# Side-chain swaps in a nanobody against LYR motif-containing protein 2

The nanobody covered a largely helical surface of LYR motif-containing protein 2 from Gastropoda, where nonpolar side chains lay beside charged and polar ones. All structures and outcomes here were computed, and none was measured.

Target sequence: MQFILRSEVLKLYRSFLRLSYKVEDKARRKELQYWIRSDFDSNKNHTEEEVIKMAISRGKLSLRELEQTIMIAK

Starting nanobody: QVQLVESGGRLVQTGGSLRLSCAASGDISRILAMGWFRQAPGKEREFVAAIAARIGFTYYADSVAGRFTISRDNAKNTVALQMNSLKPEDTAIYYCAATVEDPSGNVPRYWGQGTQVTVSS

Predicted complex (target, then binder):
Amino acid sequence: MQFILRSEVLKLYRSFLRLSYKVEDKARRKELQYWIRSDFDSNKNHTEEEVIKMAISRGKLSLRELEQTIMIAK
Amino acid sequence: QVQLVESGGRLVQTGGSLRLSCAASGDISRILAMGWFRQAPGKEREFVAAIAARIGFTYYADSVAGRFTISRDNAKNTVALQMNSLKPEDTAIYYCAATVEDPSGNVPRYWGQGTQVTVSS
Repeated sequence: MQFILRSEVLKLYRSFLRLSYKVEDKARRKELQYWIRSDFDSNKNHTEEEVIKMAISRGKLSLRELEQTIMIAK
Repeated sequence: QVQLVESGGRLVQTGGSLRLSCAASGDISRILAMGWFRQAPGKEREFVAAIAARIGFTYYADSVAGRFTISRDNAKNTVALQMNSLKPEDTAIYYCAATVEDPSGNVPRYWGQGTQVTVSS
């Protein structure tokens, strides 16, 4: 159970980083990557399964928002 | 369904400032991103700025970076575009847009009716 949840967190983190490389401006990309790292660091201390599941769900929504903010331009 | 209504467009002198507003109504909880586009006569609609609905990440076209600021007022479900250092080239109809997640997982885009901005010499 806990091992599966850690795998989902890592997949989500990687998805955010991959998406960040679609930001063309290097300074803006670095700012976004810093934000991503800080957000994941602030959530990594959760130990309760239900809290971790909620954090993953919120993270997936945030990923969709970020994707659409970048994609709306195209 | 989401409805978008722009306001604030008017005539302004070169170098001036103007604030546009876009009010969203309907299924606003499903909005993922909002943004501004503009269309000058005889040209295609072009991207200006976007903001993520809840996380607040902003993204700008190169032509307006540093002069325009997109922001969101959560209390009023509005998105604003602060336009500073306006140039005649900024003259256009400005359109608000939103991407909205539907129950099937698709993300259709919705548009407002537009508001005219004219920058005089």

Numbering is sequential along each chain, rather than by an antibody scheme. Residues belong to the binder unless marked as the target's. Each mutant was built on, and compared with, the best design so far, called the baseline.

Mutant 1. A33L and A53K replaced a CDR1 alanine lying against target Q68 and T69 and a CDR2 alanine that grazed target E65. The predicted change in binding was a decrease. The complex could not be modelled reliably, possibly because one or both larger side chains lacked room.

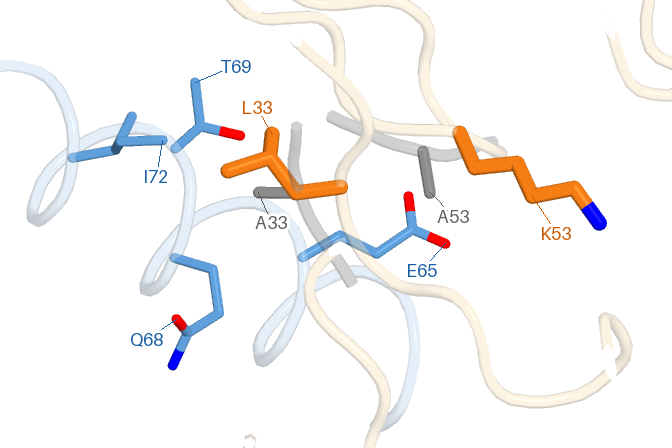
A33L and A53K near target E65, Q68, T69 and I72, with old side chains gray, new ones orange and target residues blue. Here and below, any dashes link polar atoms that lie close in one sampled model; only those that persist from model to model count as bonds in the text.

Mutant 2. L32R and T99P altered contacts with target E65 and Q68 and, in CDR3, with target Q68 and I72. Together they yielded a binder predicted to be about equivalent to the baseline, and were not kept. Both new residues retained those contacts, suggesting some tolerance at each site, and R32 also reached target R64.

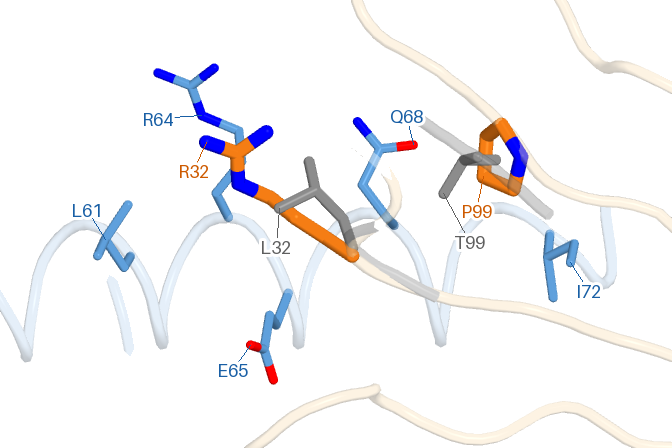
L32R and T99P near target R64, E65, Q68 and I72.

Mutant 3. In CDR2, F57L replaced a ring touching target L32, L66 and T69, and Y59W one touching target A73. Predicted binding stayed about where it was, as did the baseline. L57 met only target W35, while W59 added target V23, R28 and I70, so a loss and a gain may have cancelled.

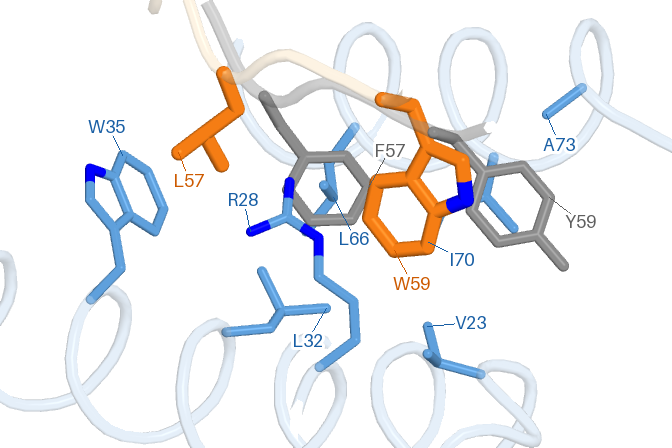
F57L and Y59W near target V23, R28, L32, W35, L66 and I70.

Mutant 4. L32F enlarged the side chain against target E65 and Q68, and Y59F removed the hydroxyl from the ring beside target A73. The pair was predicted to improve binding and became the baseline. F32 added target R64, and F59 spread across target V23, L66, T69, I70 and A73. This mostly nonpolar patch plausibly suited a ring without a hydroxyl, though neither swap was tested alone.

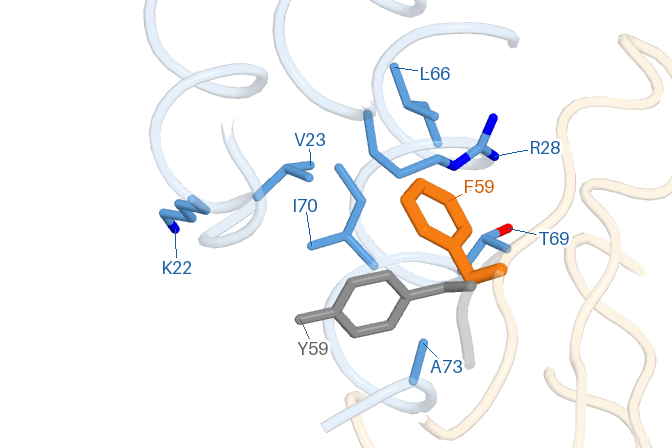
Y59F near target V23, L66, T69, I70 and A73.

Mutant 5. I55L reshaped a residue touching target W35 and L66, and F57W enlarged the ring against target R28, E31, L32 and W35. In this variant the modelled association was stronger, and both swaps were carried forward. L55 met target W35, S62 and E65 and kept its backbone hydrogen bond to the last. W57 added target L66, suggesting that the broader ring better spanned the two helices.

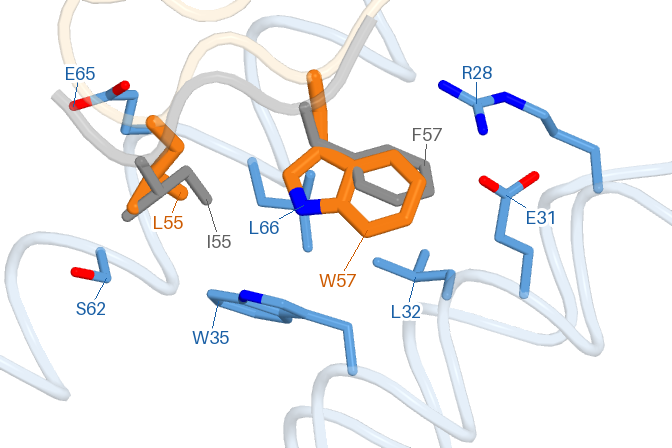
I55L and F57W near target L32, W35, S62, E65 and L66.

Mutant 6. F32I removed a ring touching target L61, R64, E65 and Q68, and F59L one touching target V23, R28, L66, T69 and I70. The pair was a predicted setback and was dropped. I32 kept only target E65 and Q68, L59 made glancing contacts, and W57 lost target E31 and W35. Leucine may have been too small to cover the patch at position 59.

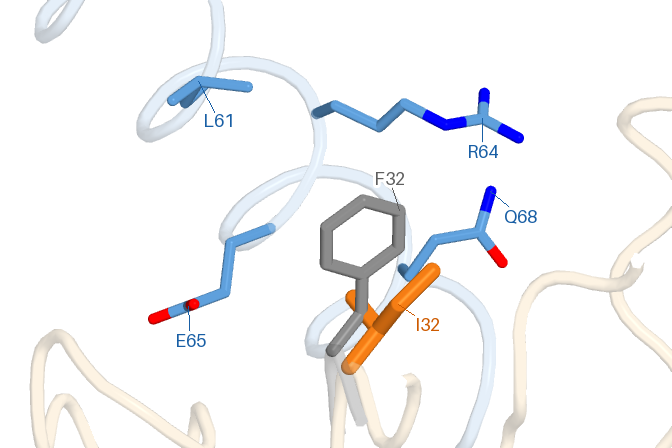
F32I near target L61, R64, E65 and Q68.

Mutant 7. A50D put a charge on a CDR2 residue that skimmed target T69 and I72, and F59G removed the ring from the patch around target I70. The computed change in binding was a large decrease, and no dependable complex emerged. Burying an acid or uncovering the nonpolar patch could each have been responsible.

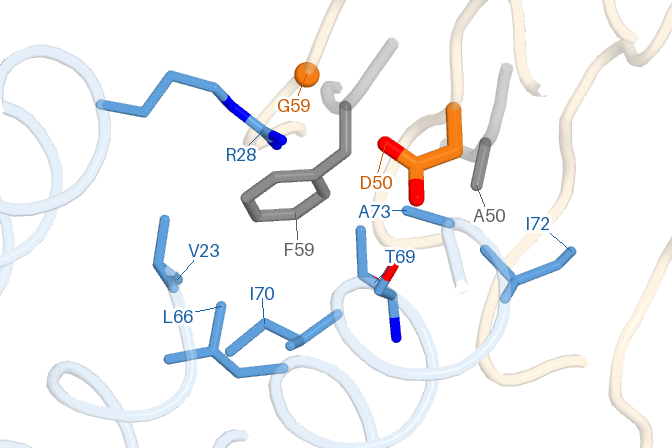
A50D and F59G near target V23, L66, T69, I70 and I72.

Mutant 8. F32L replaced the ring along target L61, R64, E65 and Q68, and L55Y the leucine against target W35, S62 and E65. These swaps yielded a much looser predicted binder. L32 touched only target Q68. Y55 kept target S62 and the backbone bond but lost target W35, perhaps because the ring did not fit where leucine had.

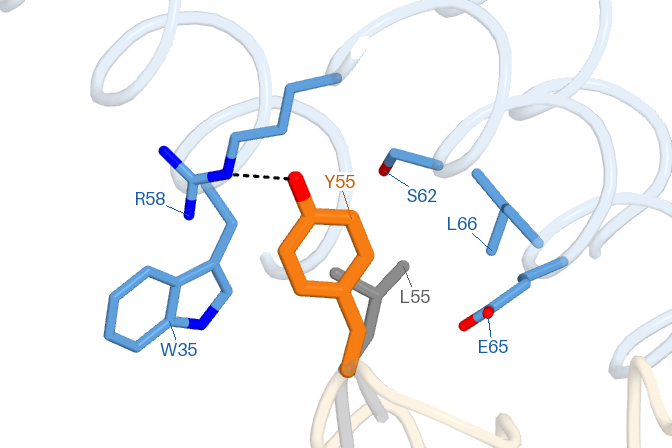
L55Y near target W35, S62 and E65.

Mutant 9. W57F shrank the ring spanning target R28, E31, L32, W35 and L66, and V107Y enlarged a CDR3 contact with target Q68. Here, predicted binding got worse. F57 retained only target L32 and W35, a loss that apparently outweighed any benefit from a new hydrogen bond between Y107 and target R64.

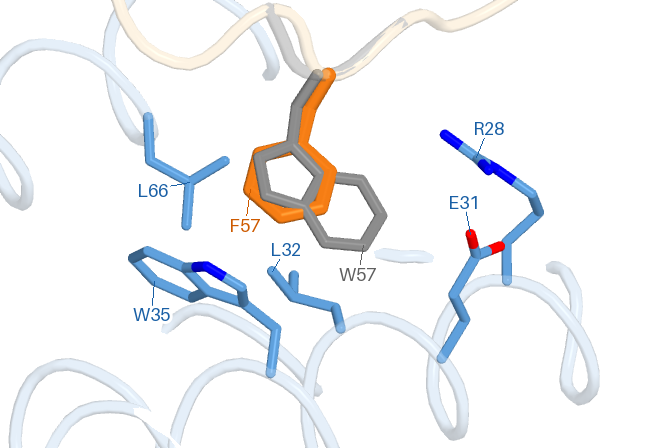
W57F near target R28, E31, L32, W35 and L66.

Mutant 10. L55R introduced a charge beside target W35, S62 and E65, and V107H replaced the valine against target Q68. The pair was predicted to impair binding severely. The binder could not be placed with confidence, so contacts offered no explanation, although arginine may have been too long or polar for the leucine site.

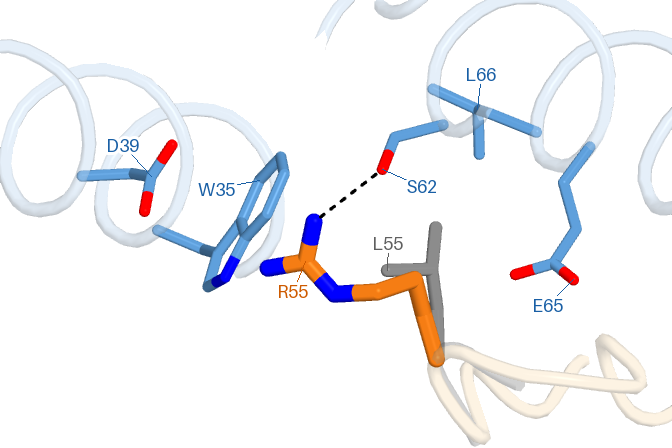
L55R near target W35, S62, E65 and L66.

Mutant 11. W57R replaced the ring bridging the target's helices, and V107T added a hydroxyl beside target Q68. The modelled association was far weaker than in the baseline. T107 hydrogen-bonded to target Q68, but R57 touched only target L66. A flexible cation, near target R28, was probably a poor substitute for the broad ring.

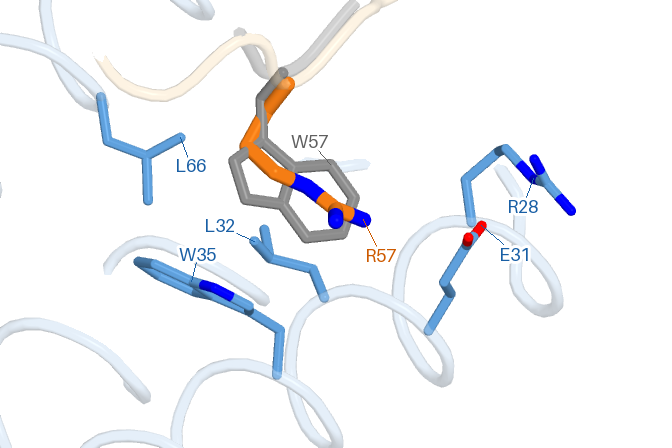
W57R near target R28, L32, W35 and L66.

Mutant 12. W57H put a smaller, polar ring at the same bridging site, and T99M lengthened a residue touching target I72. Introduced together, they were a predicted setback. M99 added target Q68, while H57 kept target L32, W35 and L66 but lost R28 and E31, again suggesting that ring area mattered.

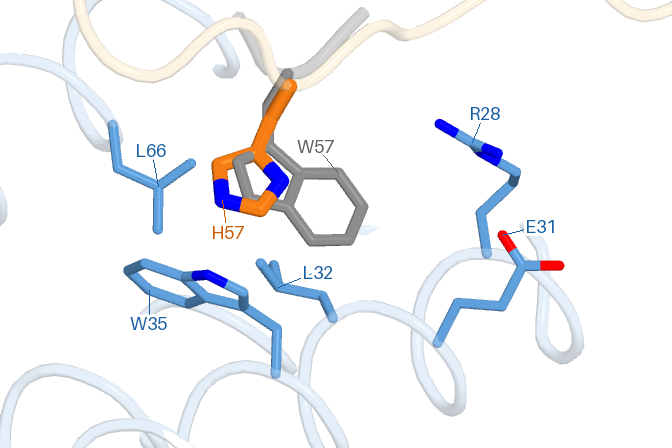
W57H near target R28, E31, L32, W35 and L66.

Mutant 13. F32N replaced the ring along target L61, R64, E65 and Q68 with an amide, and V107K put a charge in place of the valine against target Q68. The predicted change in binding was an increase, and this became the baseline. N32 touched target E65 and hydrogen-bonded to target Q68, while K107 only brushed target I72. The amide may have suited its polar neighbours, but the contacts did not show which swap drove the gain.

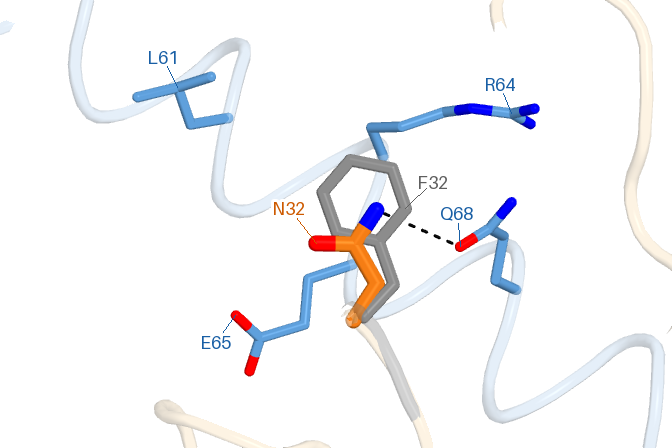
F32N near target L61, R64, E65 and Q68.

Mutant 14. R54G removed a CDR2 salt bridge to target E65, and L55Y replaced the leucine against target W35, S62 and E65. The pair yielded a far looser binder in the prediction, with no reliable placement. The missing charge, the bulky ring or both may have been the cause.

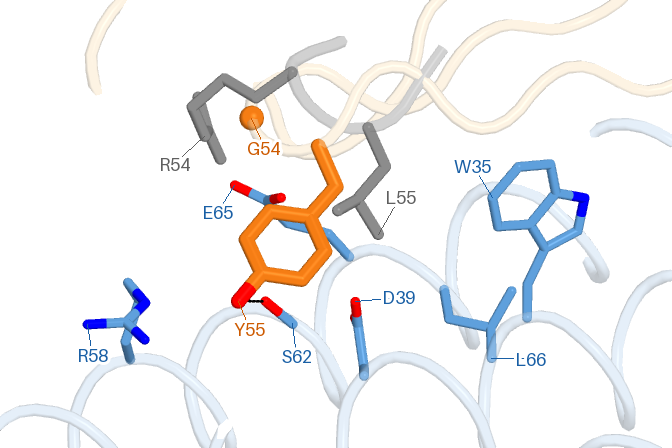
R54G and L55Y near target W35, S62 and E65.

Mutant 15. R54H replaced the arginine paired with target E65, and T99Y a threonine that now hydrogen-bonded to target Q68 and touched target I72. Predicted binding got much worse. H54 made a hydrogen bond in place of the salt bridge, Y99 lost the bond to target Q68, and G105 and N106 lost theirs to target R64. The tyrosine may have crowded CDR3, although the lost charge could also have contributed.

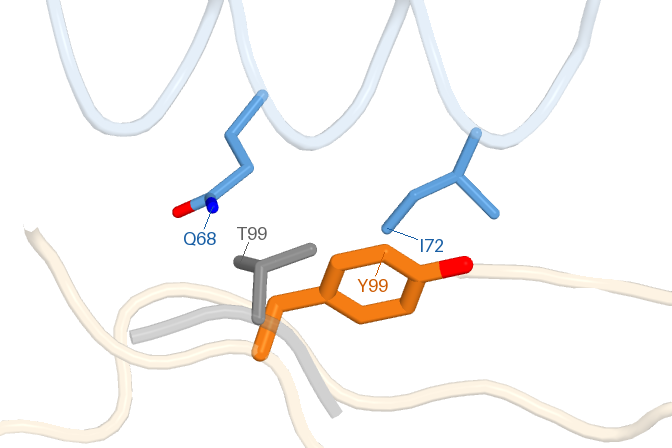
T99Y near target Q68 and I72.

Mutant 16. F59N replaced the ring on target V23, L66, T69, I70 and A73, and D102E lengthened a CDR3 residue whose backbone bonded to target R64. The swaps were predicted to impair binding greatly. E102 kept that bond. N59 hydrogen-bonded to target R28 and the backbone of target T69, which apparently could not replace the nonpolar contacts, and W57 lost target E31 and W35.

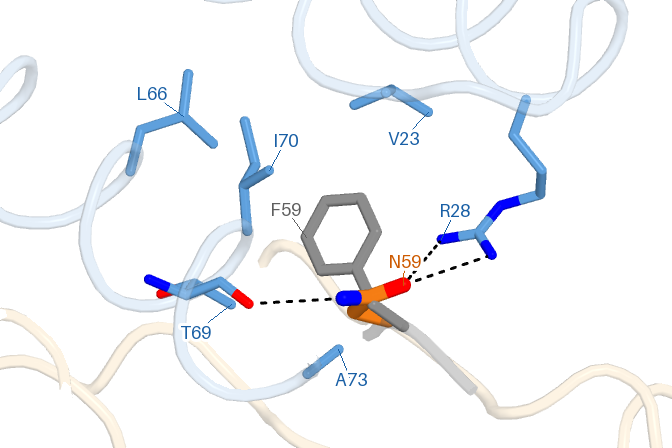
F59N near target V23, R28, L66, T69 and I70.

Mutant 17. G56R added a side chain at a CDR2 position with no consistent target contact, and F59W enlarged the ring on the patch around target I70. The computed association was far weaker, and the binder's placement was uncertain. Since W59 had been tolerated in mutant 3, the loop may have needed its glycine, or W59 may have crowded the since-added W57.

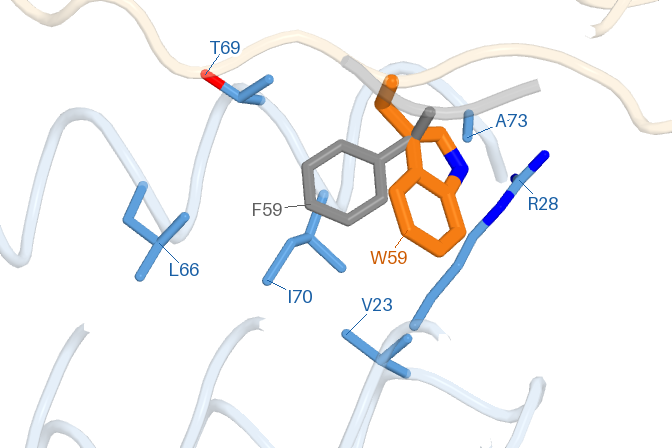
F59W near target V23, L66, T69, I70 and A73.

The best design was mutant 13, carrying L32N, I55L, F57W, Y59F and V107K relative to the start. Its predicted binding was far better than the starting nanobody's, and its interface was modelled with confidence.

Final nanobody: QVQLVESGGRLVQTGGSLRLSCAASGDISRINAMGWFRQAPGKEREFVAAIAARLGWTFYADSVAGRFTISRDNAKNTVALQMNSLKPEDTAIYYCAATVEDPSGNKPRYWGQGTQVTVSS

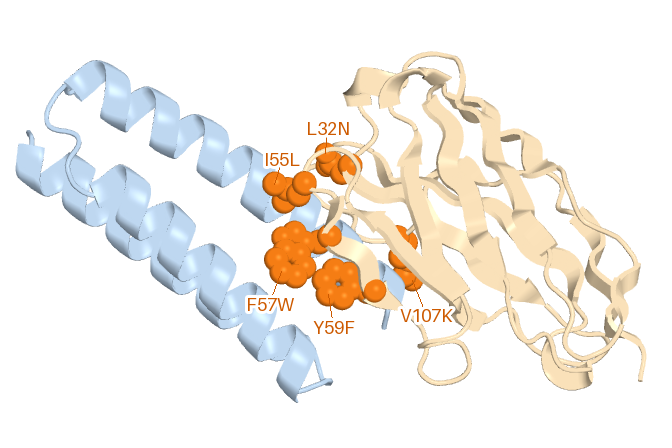
The final complex, with the target pale blue, the binder pale orange and side chains that differ from the start as orange spheres.

Although every swap was tested in a pair, the predictions favored a consistent set of CDR2 side chains. These were tryptophan at 57 across target R28, E31, L32, W35 and L66, phenylalanine at 59 on the patch around target I70, leucine at 55 against target W35, and arginine at 54 paired with target E65. Beside target Q68, the favored design offered hydrogen bonds from N32 and T99, while CDR3 backbone and N106 held target R64. Position 32 also accepted phenylalanine or arginine, and K107 had no clear interface role.

The predictions argued against smaller or charged replacements for W57, non-aromatic residues at 59, tyrosine or arginine at 55, and loss of R54. With less certainty, they also disfavored bulk at 99 and larger or charged residues at the small positions 33, 50, 53 and 56.